# Mutating an antibody Fv against a TIM barrel protein

The target was a TIM barrel protein from Actinomycetes, possibly one domain of it: MLLDLYHLAANGQDVPRAVREEGATAGHCQIADFPGRGEPGSGTLPLAAWLADLRAAGYDGWVGLEYKPTVPTAESFGALPDLI

The starting Fv had heavy (H:) and light (L:) chains, each numbered sequentially: VH: QVQLVESGGGVVQPGRSLRLSCAASGFTFRNHVMHWVRQAPGKGLEWVAVISQNGDDKYYTDSVKGRFTISRDNSKNTLYLQMNTLRAEDTAVYYCARVTRGYGGYYHGYWDVWGKGTTVTVSS VL: DIQMTQSPSSLSASVGDRVTITCRASQSYYGNYNWYQQKPGKAPKLLIYATSRLYSGVPSRFSGSGSGTDFTLTISSLQPEDFATYYCQQLGIEPFTFGGGTKVEIK

A model of the two together, with the target as the first chain:
């Protein structure tokens, strides 16, 4: 099962609840920022907190960065150290 | 010297239209999510609309959906709010606000710069 | 929608007092909560972002804290220039709702 945190947020879903209830059984997780599905830090989503809760729920898989860069791609990685 | 300057406010009758502008300077406008926020006289702050950096994604508070359109022209460093079918409850000071990235540890985007506002009065 | 219930709606305090303003979110959205200061006739100014991060140039007497649904702005020693209205905001999911405001007045 895919847990796309951006899509959940953009559709007004309860992301913290989905992470707690589905995180342990998720096969893959994807993140981006709101609005516009940009890189982490281009918007206002609490991605670091959500990823921490995802790990606490028992998810040990990959986190895919599925975003459309809002700056040149090399510059779009700026927030990644803060998310890990 | 990052600056946002709103214009286009005025006094209009209900049912009429206004277009607000927010001129940006001192930063790379196209890199930033932009918002409109309003404040009715003597009242608190209310979020109105948001637009993504390239202008493709737009979201609105319920009370303005179908009547207001946020847009931007990145070549002119300008944010817009087209306000149609104005109602008395739309009377407010309208601010534009910029989202920027935080620094250091727990990074989140936030509204760091606001314009000074432009006043819209809708009276019957 | 996440409602932000801010209290008190107003308070009176003396210079040097510790002032505490609270917000409660109607549901937890984890951590992108902001605080703003607004003086009459002026645009709001950011004080605190991401719940507890002090914005550049804001005096260190301002601090933010909280978790889950309960969030606090503290002014450790109130100064004359701190008489203003303060707003909390969640900036995690649209609509990006504000609290009703807290007017801080001099005693």
């Amino acid at each position: 099962m895919l847990l796309d945190l951006y899509h959940l947020a953009a559709n007004g879903q309860d992301v913290p609840r989905a992470v707690r209830e589905e995180g342990a059984t998720a096969g893959h997780c994807q993140i981006a920022d709101f609005p516009g599905r940009g890189e982490p830090g281009s918007g206002t989503l609490p991605l670091a907190a959500w990823l921490a809760d995802l790990r606490a729920a028992g998810y040990d898989g990959w986190v895919g960065l599925e975003y459309k860069p809002t700056v040149p791609t090399a510059e779009s990685f700026g927030a990644l150290p803060d998310l890990i | 010297q990052v600056q946002l300057v709103e214009s286009g406010g005025g006094v209009v009758q209900p049912g009429r239209s206004l277009r607000l502008s927010c001129a940006a300077s001192g930063f790379t406008f196209r890199n930033h999510v932009m918002h409109w926020v309003r404040q009715a006289p003597g009242k608190g702050l209310e979020w109105v609309a948001v637009i993504s950096q390239n202008g493709d994604d737009k979201y609105y508070t319920d009370s303005v959906k179908g009547r207001f359109t946020i847009s931007r022209d990145n070549s002119k460093n300008t944010l817009y709010l087209q306000m149609n079918t104005l109602r008395a409850e739309d009377t407010a000071v309208y601010y534009c606000a910029r989202v920027t990235r935080g620094y250091g540890g727990y990074y989140h985007g936030y509204w760091d710069v606001w314009g000074k506002g432009t006043t819209v009065t809708v009276s019957s | 929608d996440i409602q932000m219930t801010q209290s008190p709606s107003s308070l009176s305090a003396s210079v040097g007092d510790r002032v505490t303003i609270t917000c409660r979110a109607s549901q937890s959205y984890y951590g992108n909560y902001n605080w703003y200061q607004q003086k009459p006739g002026k645009a709001p100014k950011l004080l605190i972002y991401a719940t507890s991060r002090l914005y550049s140039g804001v005096p260190s007497r301002f601090s933010g804290s909280g978790s889950g649904t309960d969030f606090t702005l503290t002014i450790s020693s109130l100064q004359p220039e701190d008489f203003a209205t303060y707003y909390c905001q969640q900036l995690g999911i649209e609509p990006f709702t504000f609290g009703g405001g807290t007017k801080v007045e001099i005693k």

All structures and changes in binding were computed, and none was checked by experiment.

## Step 1. H:asparagine 54 to glutamate, H:histidine 108 to glutamine, L:glutamine 27 to tyrosine, L:glycine 92 to leucine

With these four mutations, predicted binding went down sharply. In the starting design, H:His108 had rested on target Pro46, while H:Asn54 had no steady partner. L:Gln27 had grazed target Asp14, and L:Gly92 target Thr44 and Leu45, where leucine may have lacked room. The variant could not be placed reliably on the target, so the cause remained open. The starting design stayed the template, the best design so far and the basis for the next step.

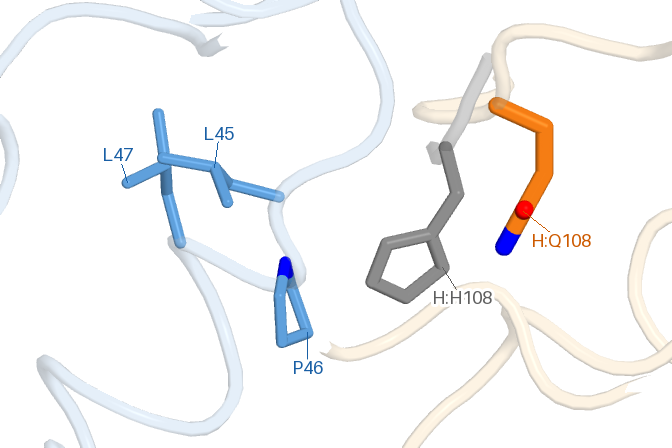
H:histidine 108 to glutamine, with the old side chain gray, the new one orange and target Leu45, Pro46 and Leu47 blue. Throughout, dashed lines are the polar contacts of just the one model drawn; the description keeps to bonds found in a majority of the models.

## Step 2. H:glutamine 53 to leucine, H:arginine 101 to tyrosine

Applied to the template, this pair was predicted to be highly detrimental to binding. H:Gln53 had hydrogen-bonded to the backbone of target Ser42 and touched Thr70, and H:Arg101 had formed a salt bridge with target Glu39. Leucine has no polar side chain and tyrosine no positive charge, which plausibly explained the loss, although no dependable structure emerged. Both mutations were dropped.

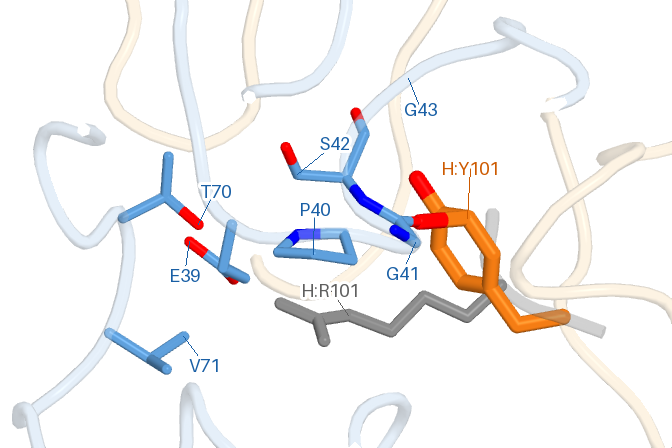
H:arginine 101 to tyrosine, near target Glu39, Ser42 and Thr70.

## Step 3. H:tyrosine 59 to tryptophan, L:phenylalanine 96 to leucine

Versus the template, this variant was predicted to be much the weaker binder. Both original rings had lain against target Phe34, and H:Tyr59 also against target Pro35. Enlarging one ring while removing the other may have spoiled the fit around Phe34, but the new arrangement was too uncertain to tell. The template was kept.

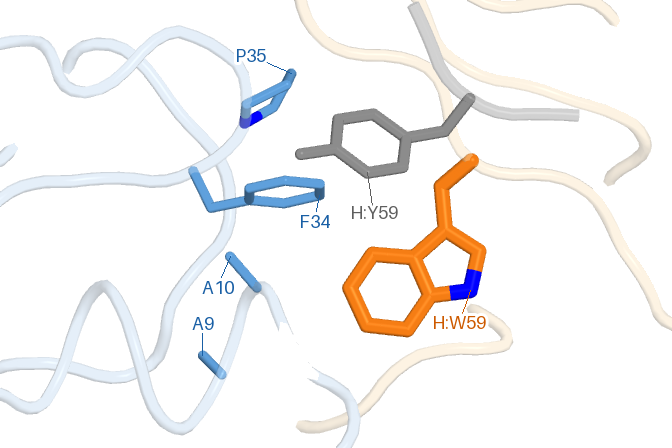
H:tyrosine 59 to tryptophan, beside target Ala10, Phe34 and Pro35.

## Step 4. H:asparagine 54 to aspartate, H:tyrosine 59 to methionine, L:glutamine 27 to tyrosine, L:glycine 92 to isoleucine

All told, this variant was expected to bind far more weakly, and it was discarded. Of the four original residues, only H:Tyr59 had made substantial contact. Flexible methionine may have been a poor substitute for its flat ring against target Phe34 and Pro35, and L:Gly92 again gave way to a bulky residue. Without a reliable complex, neither explanation could be checked.

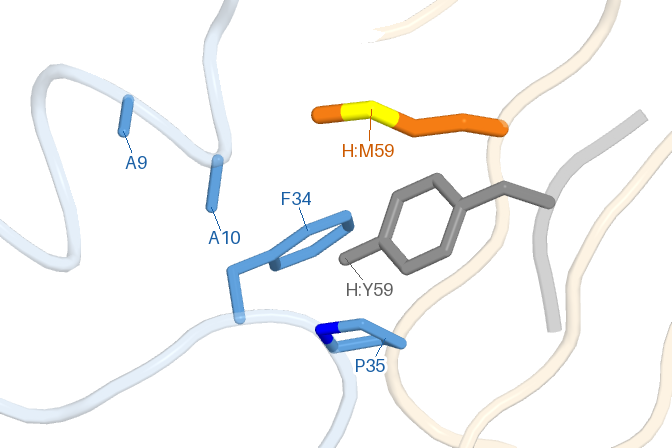
H:tyrosine 59 to methionine, beside target Ala10, Phe34 and Pro35.

## Step 5. H:glycine 109 to arginine, L:tyrosine 29 to lysine

The computed change in binding for this pair was a large decrease. H:Gly109 had shared a backbone hydrogen bond with target Gly43, a close approach that a long side chain could obstruct. L:Tyr29 had covered target Pro16, Pro46 and Trp50, rings that generally suit an aromatic partner better than a charged one. The variant's own contacts were unresolved, and the template stood.

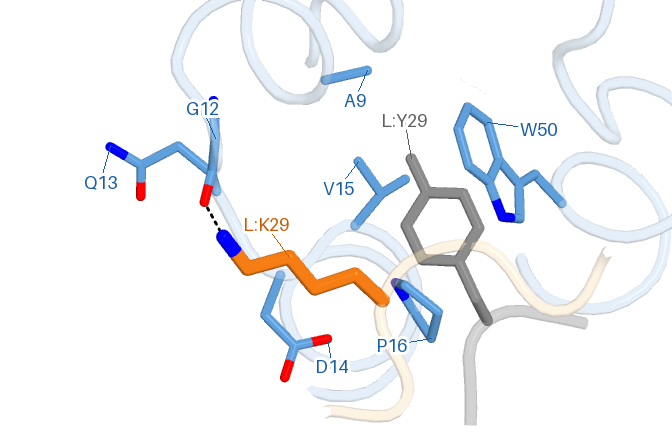
L:tyrosine 29 to lysine, near target Asp14, Pro16 and Trp50.

## Step 6. H:histidine 108 to proline, L:tyrosine 30 to alanine

With these two mutations, predicted binding went up. H:Pro108 lay against target Thr44, whereas histidine had met Pro46. L:Tyr30 had pressed on target Pro16, Trp50 and Asp53, but alanine only brushed Pro46 and Trp50. H:Asn31 also lost its packing against target Val71.

The thinner contacts did not explain the gain. Proline restricts the backbone and may have steadied the third heavy-chain loop, but neither mutation was tested alone. Both entered the template.

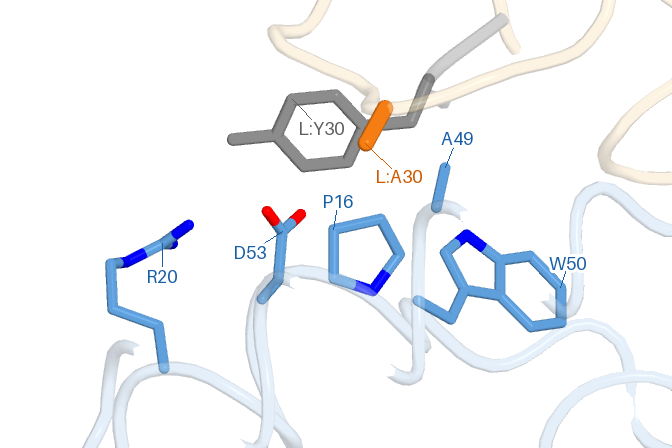
L:tyrosine 30 to alanine, facing target Pro16, Trp50 and Asp53.

## Step 7. H:asparagine 31 to tyrosine, H:aspartate 57 to tyrosine, H:tyrosine 103 to tryptophan, L:alanine 30 to tyrosine

Applied to the new template, these mutations were predicted to harm binding severely. H:Asp57 had hydrogen-bonded to the backbone of target Gly36, while the other three residues had made little or no steady contact. Every replacement was a larger aromatic, so crowding or loss of that bond was conceivable, but no trustworthy placement was found. None was retained.

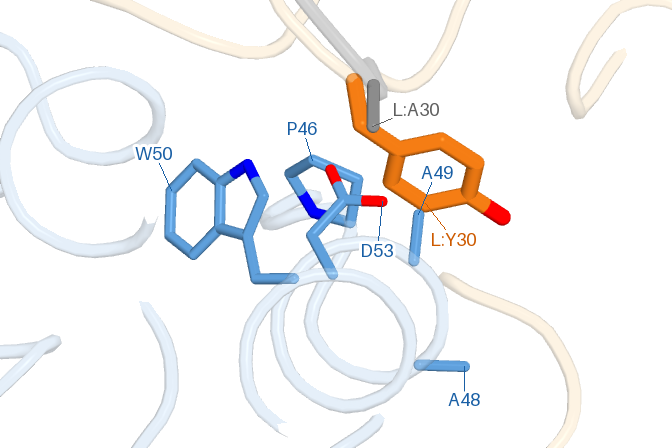
L:alanine 30 to tyrosine, overlaid on the template's pose near target Pro46, Trp50 and Asp53.

## Step 8. H:glycine 102 to leucine, H:proline 108 to tryptophan

Compared with the template, this variant was modelled as a far weaker binder and was set aside. H:Gly102 had made a backbone hydrogen bond with target Gly41, and H:Pro108 had rested on target Thr44. Where two backbones run so close, large side chains may not fit, although the variant's binding geometry remained undetermined.

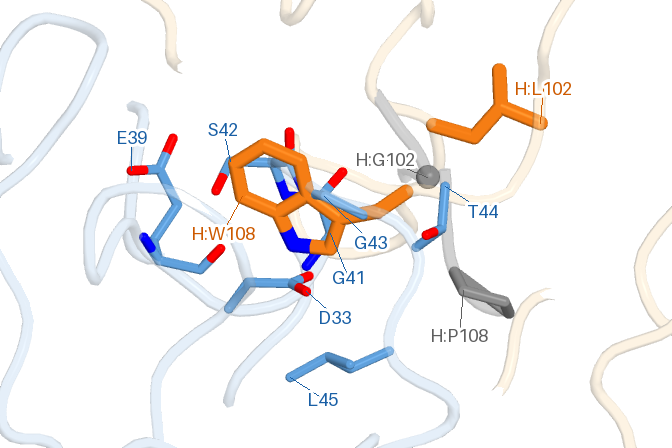
H:proline 108 to tryptophan and H:glycine 102 to leucine, overlaid on the template's pose near target Gly41, Gly43 and Thr44.

## Step 9. L:glutamate 94 to proline

All told, the L:Pro94 variant was predicted to bind more strongly. Proline leaned on target Phe34 as glutamate had, and H:Asn31 regained its contact with target Val71. Here the gain belonged to a single mutation, though the contacts gave no clear reason. Removing a negative charge beside an aromatic ring, or stiffening the loop, may have helped. This variant became the template.

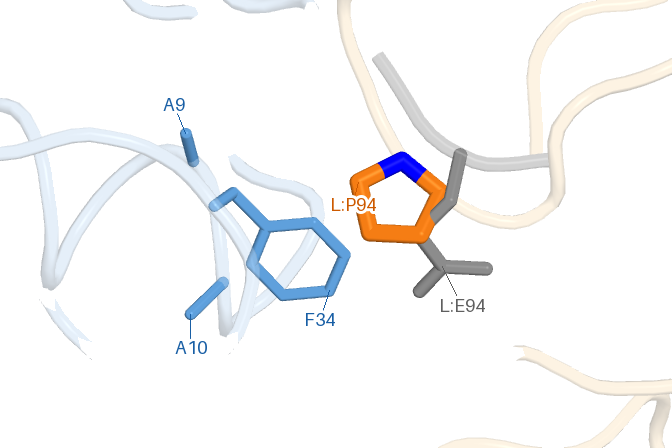
L:glutamate 94 to proline, beside target Ala9, Ala10 and Phe34.

## Step 10. H:serine 52 to aspartate, H:proline 108 to tyrosine, L:proline 94 to asparagine, L:proline 95 to asparagine

The predicted effect of this set was a large decrease in binding, and the template was unchanged. H:Asp52 added target Gly36 to serine's contact with Pro35, and H:Tyr108 met target Leu45 and Pro46 instead of Thr44. L:Asn94 kept target Phe34 and hydrogen-bonded to the Ala10 backbone, while L:Asn95, like the proline, had no steady partner.

Elsewhere, H:Asp57 gained a hydrogen bond to target Tyr6, but H:Asn31, H:Arg101 and H:Tyr103 lost packing against target Val71, Ser42 and Ala79, respectively. Removing three prolines may have loosened the loops at a cost the new bonds did not repay.

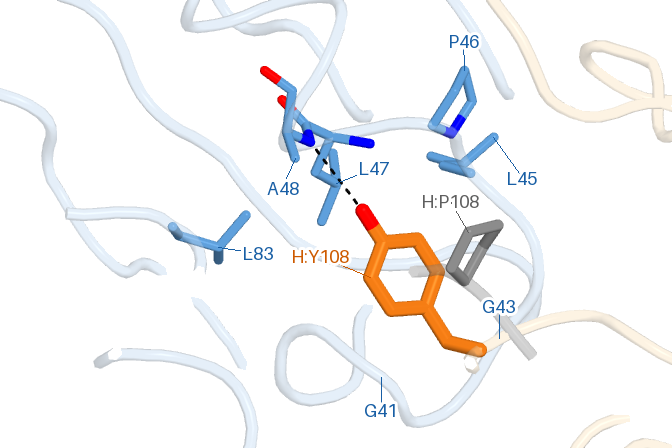
H:proline 108 to tyrosine, near target Gly43, Leu45 and Pro46.

## Step 11. H:asparagine 31 to valine, H:serine 52 to aspartate

With this pair, predicted binding went down. H:Val31 only skimmed target Thr70 and Val71, whereas asparagine had sat against Val71. H:Asp52 again reached target Pro35 and Gly36, and the bond from H:Asp57 to target Tyr6 reappeared. Poorer packing, or the cost of partly burying a charge, may have outweighed those additions. Neither mutation was kept.

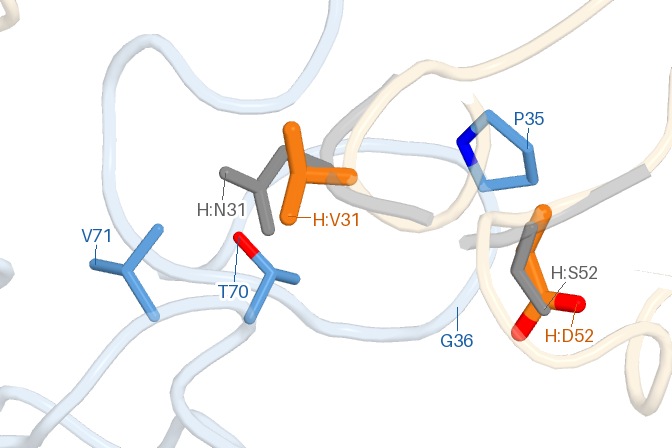
H:serine 52 to aspartate and H:asparagine 31 to valine, with target Pro35, Gly36, Thr70 and Val71.

## Step 12. H:glycine 109 to asparagine, L:glycine 31 to serine

Applied to the template, these mutations were predicted to be strongly detrimental, and they were dropped. L:Gly31 had only grazed target Pro46, whereas H:Gly109 had held the backbone bond to target Gly43. A second loss involving H:Gly109 suggested that it needed to remain glycine, although both variants carried another mutation and neither gave a credible complex.

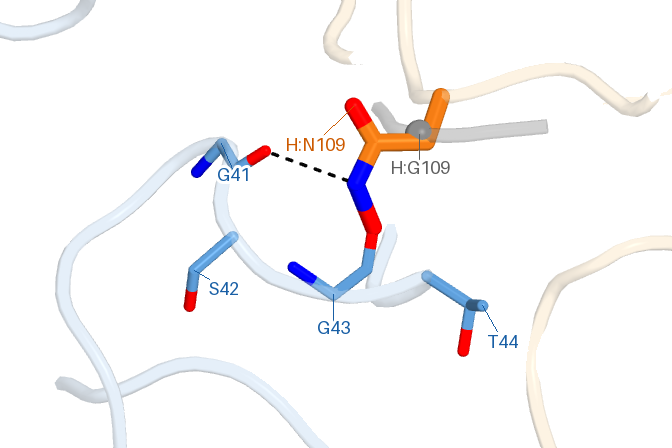
H:glycine 109 to asparagine, along target Gly41 to Thr44.

## Step 13. H:glutamine 53 to histidine, L:proline 94 to isoleucine

Versus the template, this variant was expected to be much the weaker binder. H:His53 still touched target Thr70 but lacked glutamine's bond to the Ser42 backbone, and L:Ile94 preserved the contact with target Phe34.

The third heavy-chain loop also changed partners. It gained packing against target Gly43 and Glu39 and a backbone bond to Ala79, but lost packing against Ala79 and Asp82. The missing Ser42 bond was a plausible cause, consistent with step 2, though losing the proline may also have mattered. The template was kept.

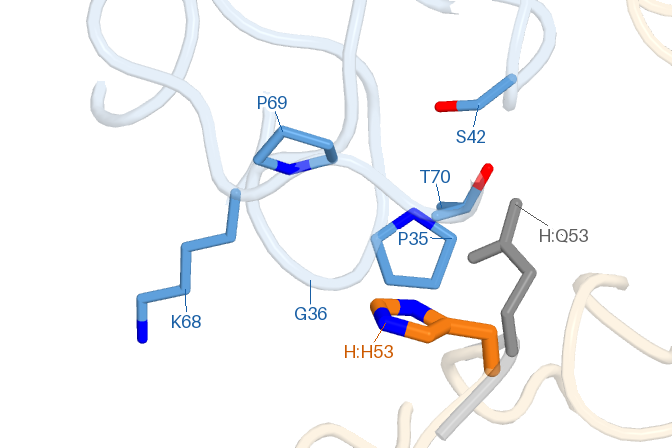
H:glutamine 53 to histidine, near target Pro35, Ser42 and Thr70.

## Step 14. H:proline 108 to tyrosine, L:asparagine 32 to tyrosine

Overall, the double tyrosine variant was predicted to bind more weakly and was not adopted. H:Tyr108 extended proline's contact with target Thr44 to Leu45 and Pro46. L:Tyr32 exchanged asparagine's hydrogen bond to the target Thr44 backbone for contact with Pro46, and H:Tyr103 lost target Ala79. The broader packing apparently did not compensate for the lost interactions or proline's rigidity.

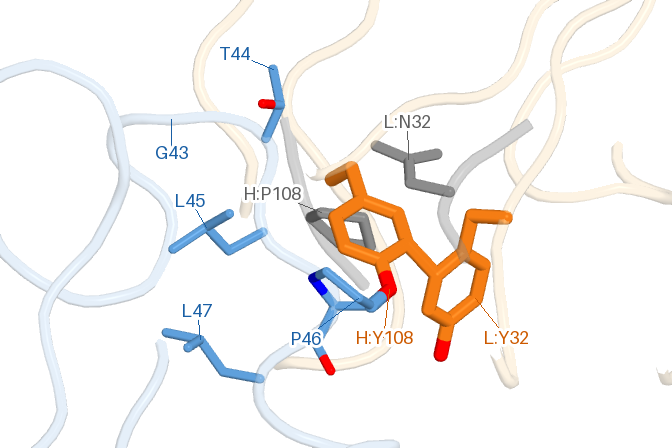
H:proline 108 to tyrosine and L:asparagine 32 to tyrosine, around target Thr44, Leu45 and Pro46.

## Step 15. H:glycine 105 to leucine, H:tyrosine 106 to asparagine, L:glycine 31 to leucine, L:proline 94 to arginine

The computed change in binding for these four mutations was an increase, and all were carried forward. Where glycine had made only glancing contacts, H:Leu105 settled against a nonpolar patch of target Pro40, Leu47, Ala48 and Leu51. L:Arg94 kept target Phe34, reached Gly12 and hydrogen-bonded to the Ala10 backbone. H:Asn106 gave up tyrosine's hydrogen bond and packing with target Asp82 and merely brushed Ala48, while L:Leu31 stayed at the fringe, near target Pro46 and Trp50.

Elsewhere, H:Gly104 and L:Tyr29 gained hydrogen bonds to target Pro40 and Asp14, respectively, and H:Tyr59 reached target Ala10. Lost were the L:Leu91 bond to target Thr44 and the packing of H:Tyr103 and L:Ile93 against target Ala79 and Gly12. Covering the nonpolar patch was an attractive explanation, but no mutation could be credited alone.

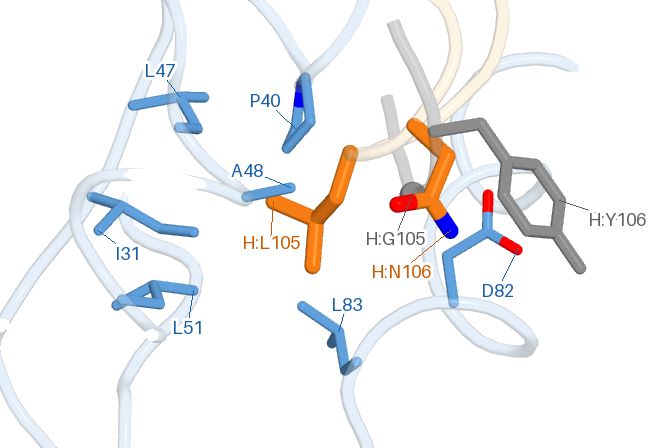
H:glycine 105 to leucine and H:tyrosine 106 to asparagine, near target Pro40, Leu47, Ala48, Leu51 and Asp82.

## The resulting design and what the target favored

Step 15 gave the best design, predicted to bind far better than the start, with moderate confidence in its modelled interface. It differed from the start by H:Leu105, H:Asn106, H:Pro108, L:Ala30, L:Leu31 and L:Arg94.

Its sequence was: VH: QVQLVESGGGVVQPGRSLRLSCAASGFTFRNHVMHWVRQAPGKGLEWVAVISQNGDDKYYTDSVKGRFTISRDNSKNTLYLQMNTLRAEDTAVYYCARVTRGYGLNYPGYWDVWGKGTTVTVSS VL: DIQMTQSPSSLSASVGDRVTITCRASQSYALNYNWYQQKPGKAPKLLIYATSRLYSGVPSRFSGSGSGTDFTLTISSLQPEDFATYYCQQLGIRPFTFGGGTKVEIK

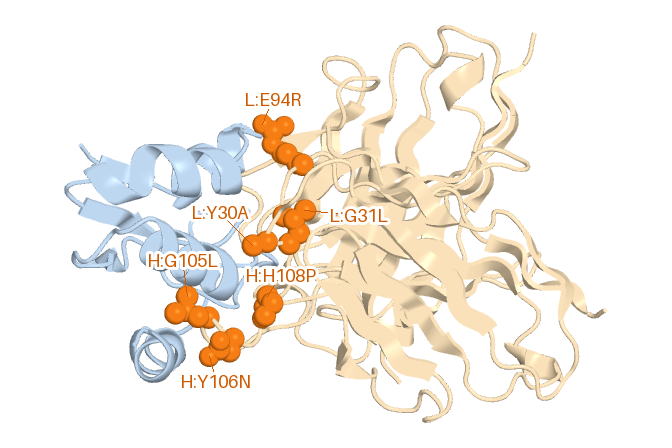
The whole final complex, with the target pale blue, the binder pale orange and side chains that differ from the start as orange spheres.

The predictions favored a binder that closely followed the target loop from Glu39 to Thr44. H:Gly102, H:Gly104 and H:Gly109 supplied backbone hydrogen bonds, H:Arg101 a positive charge for target Glu39, H:Gln53 an amide for target Ser42, and H:Pro108 a compact ring against target Thr44.

Around that loop, they favored aromatic H:Tyr59 and L:Phe96 on target Phe34, L:Tyr29 on target Pro16, and aliphatic H:Leu105 on the patch around target Leu47. At L:94, proline was preferred to glutamate, and arginine served in the best combination.

They disfavored variants that enlarged H:Gly102, H:Gly109 or L:Gly92, put tyrosine or tryptophan at H:108 or aspartate at H:52, or replaced H:Gln53, H:Tyr59 or H:Arg101. Because those mutations came in groups, each warning remained an inference. Extra contacts alone were a poor guide to predicted binding.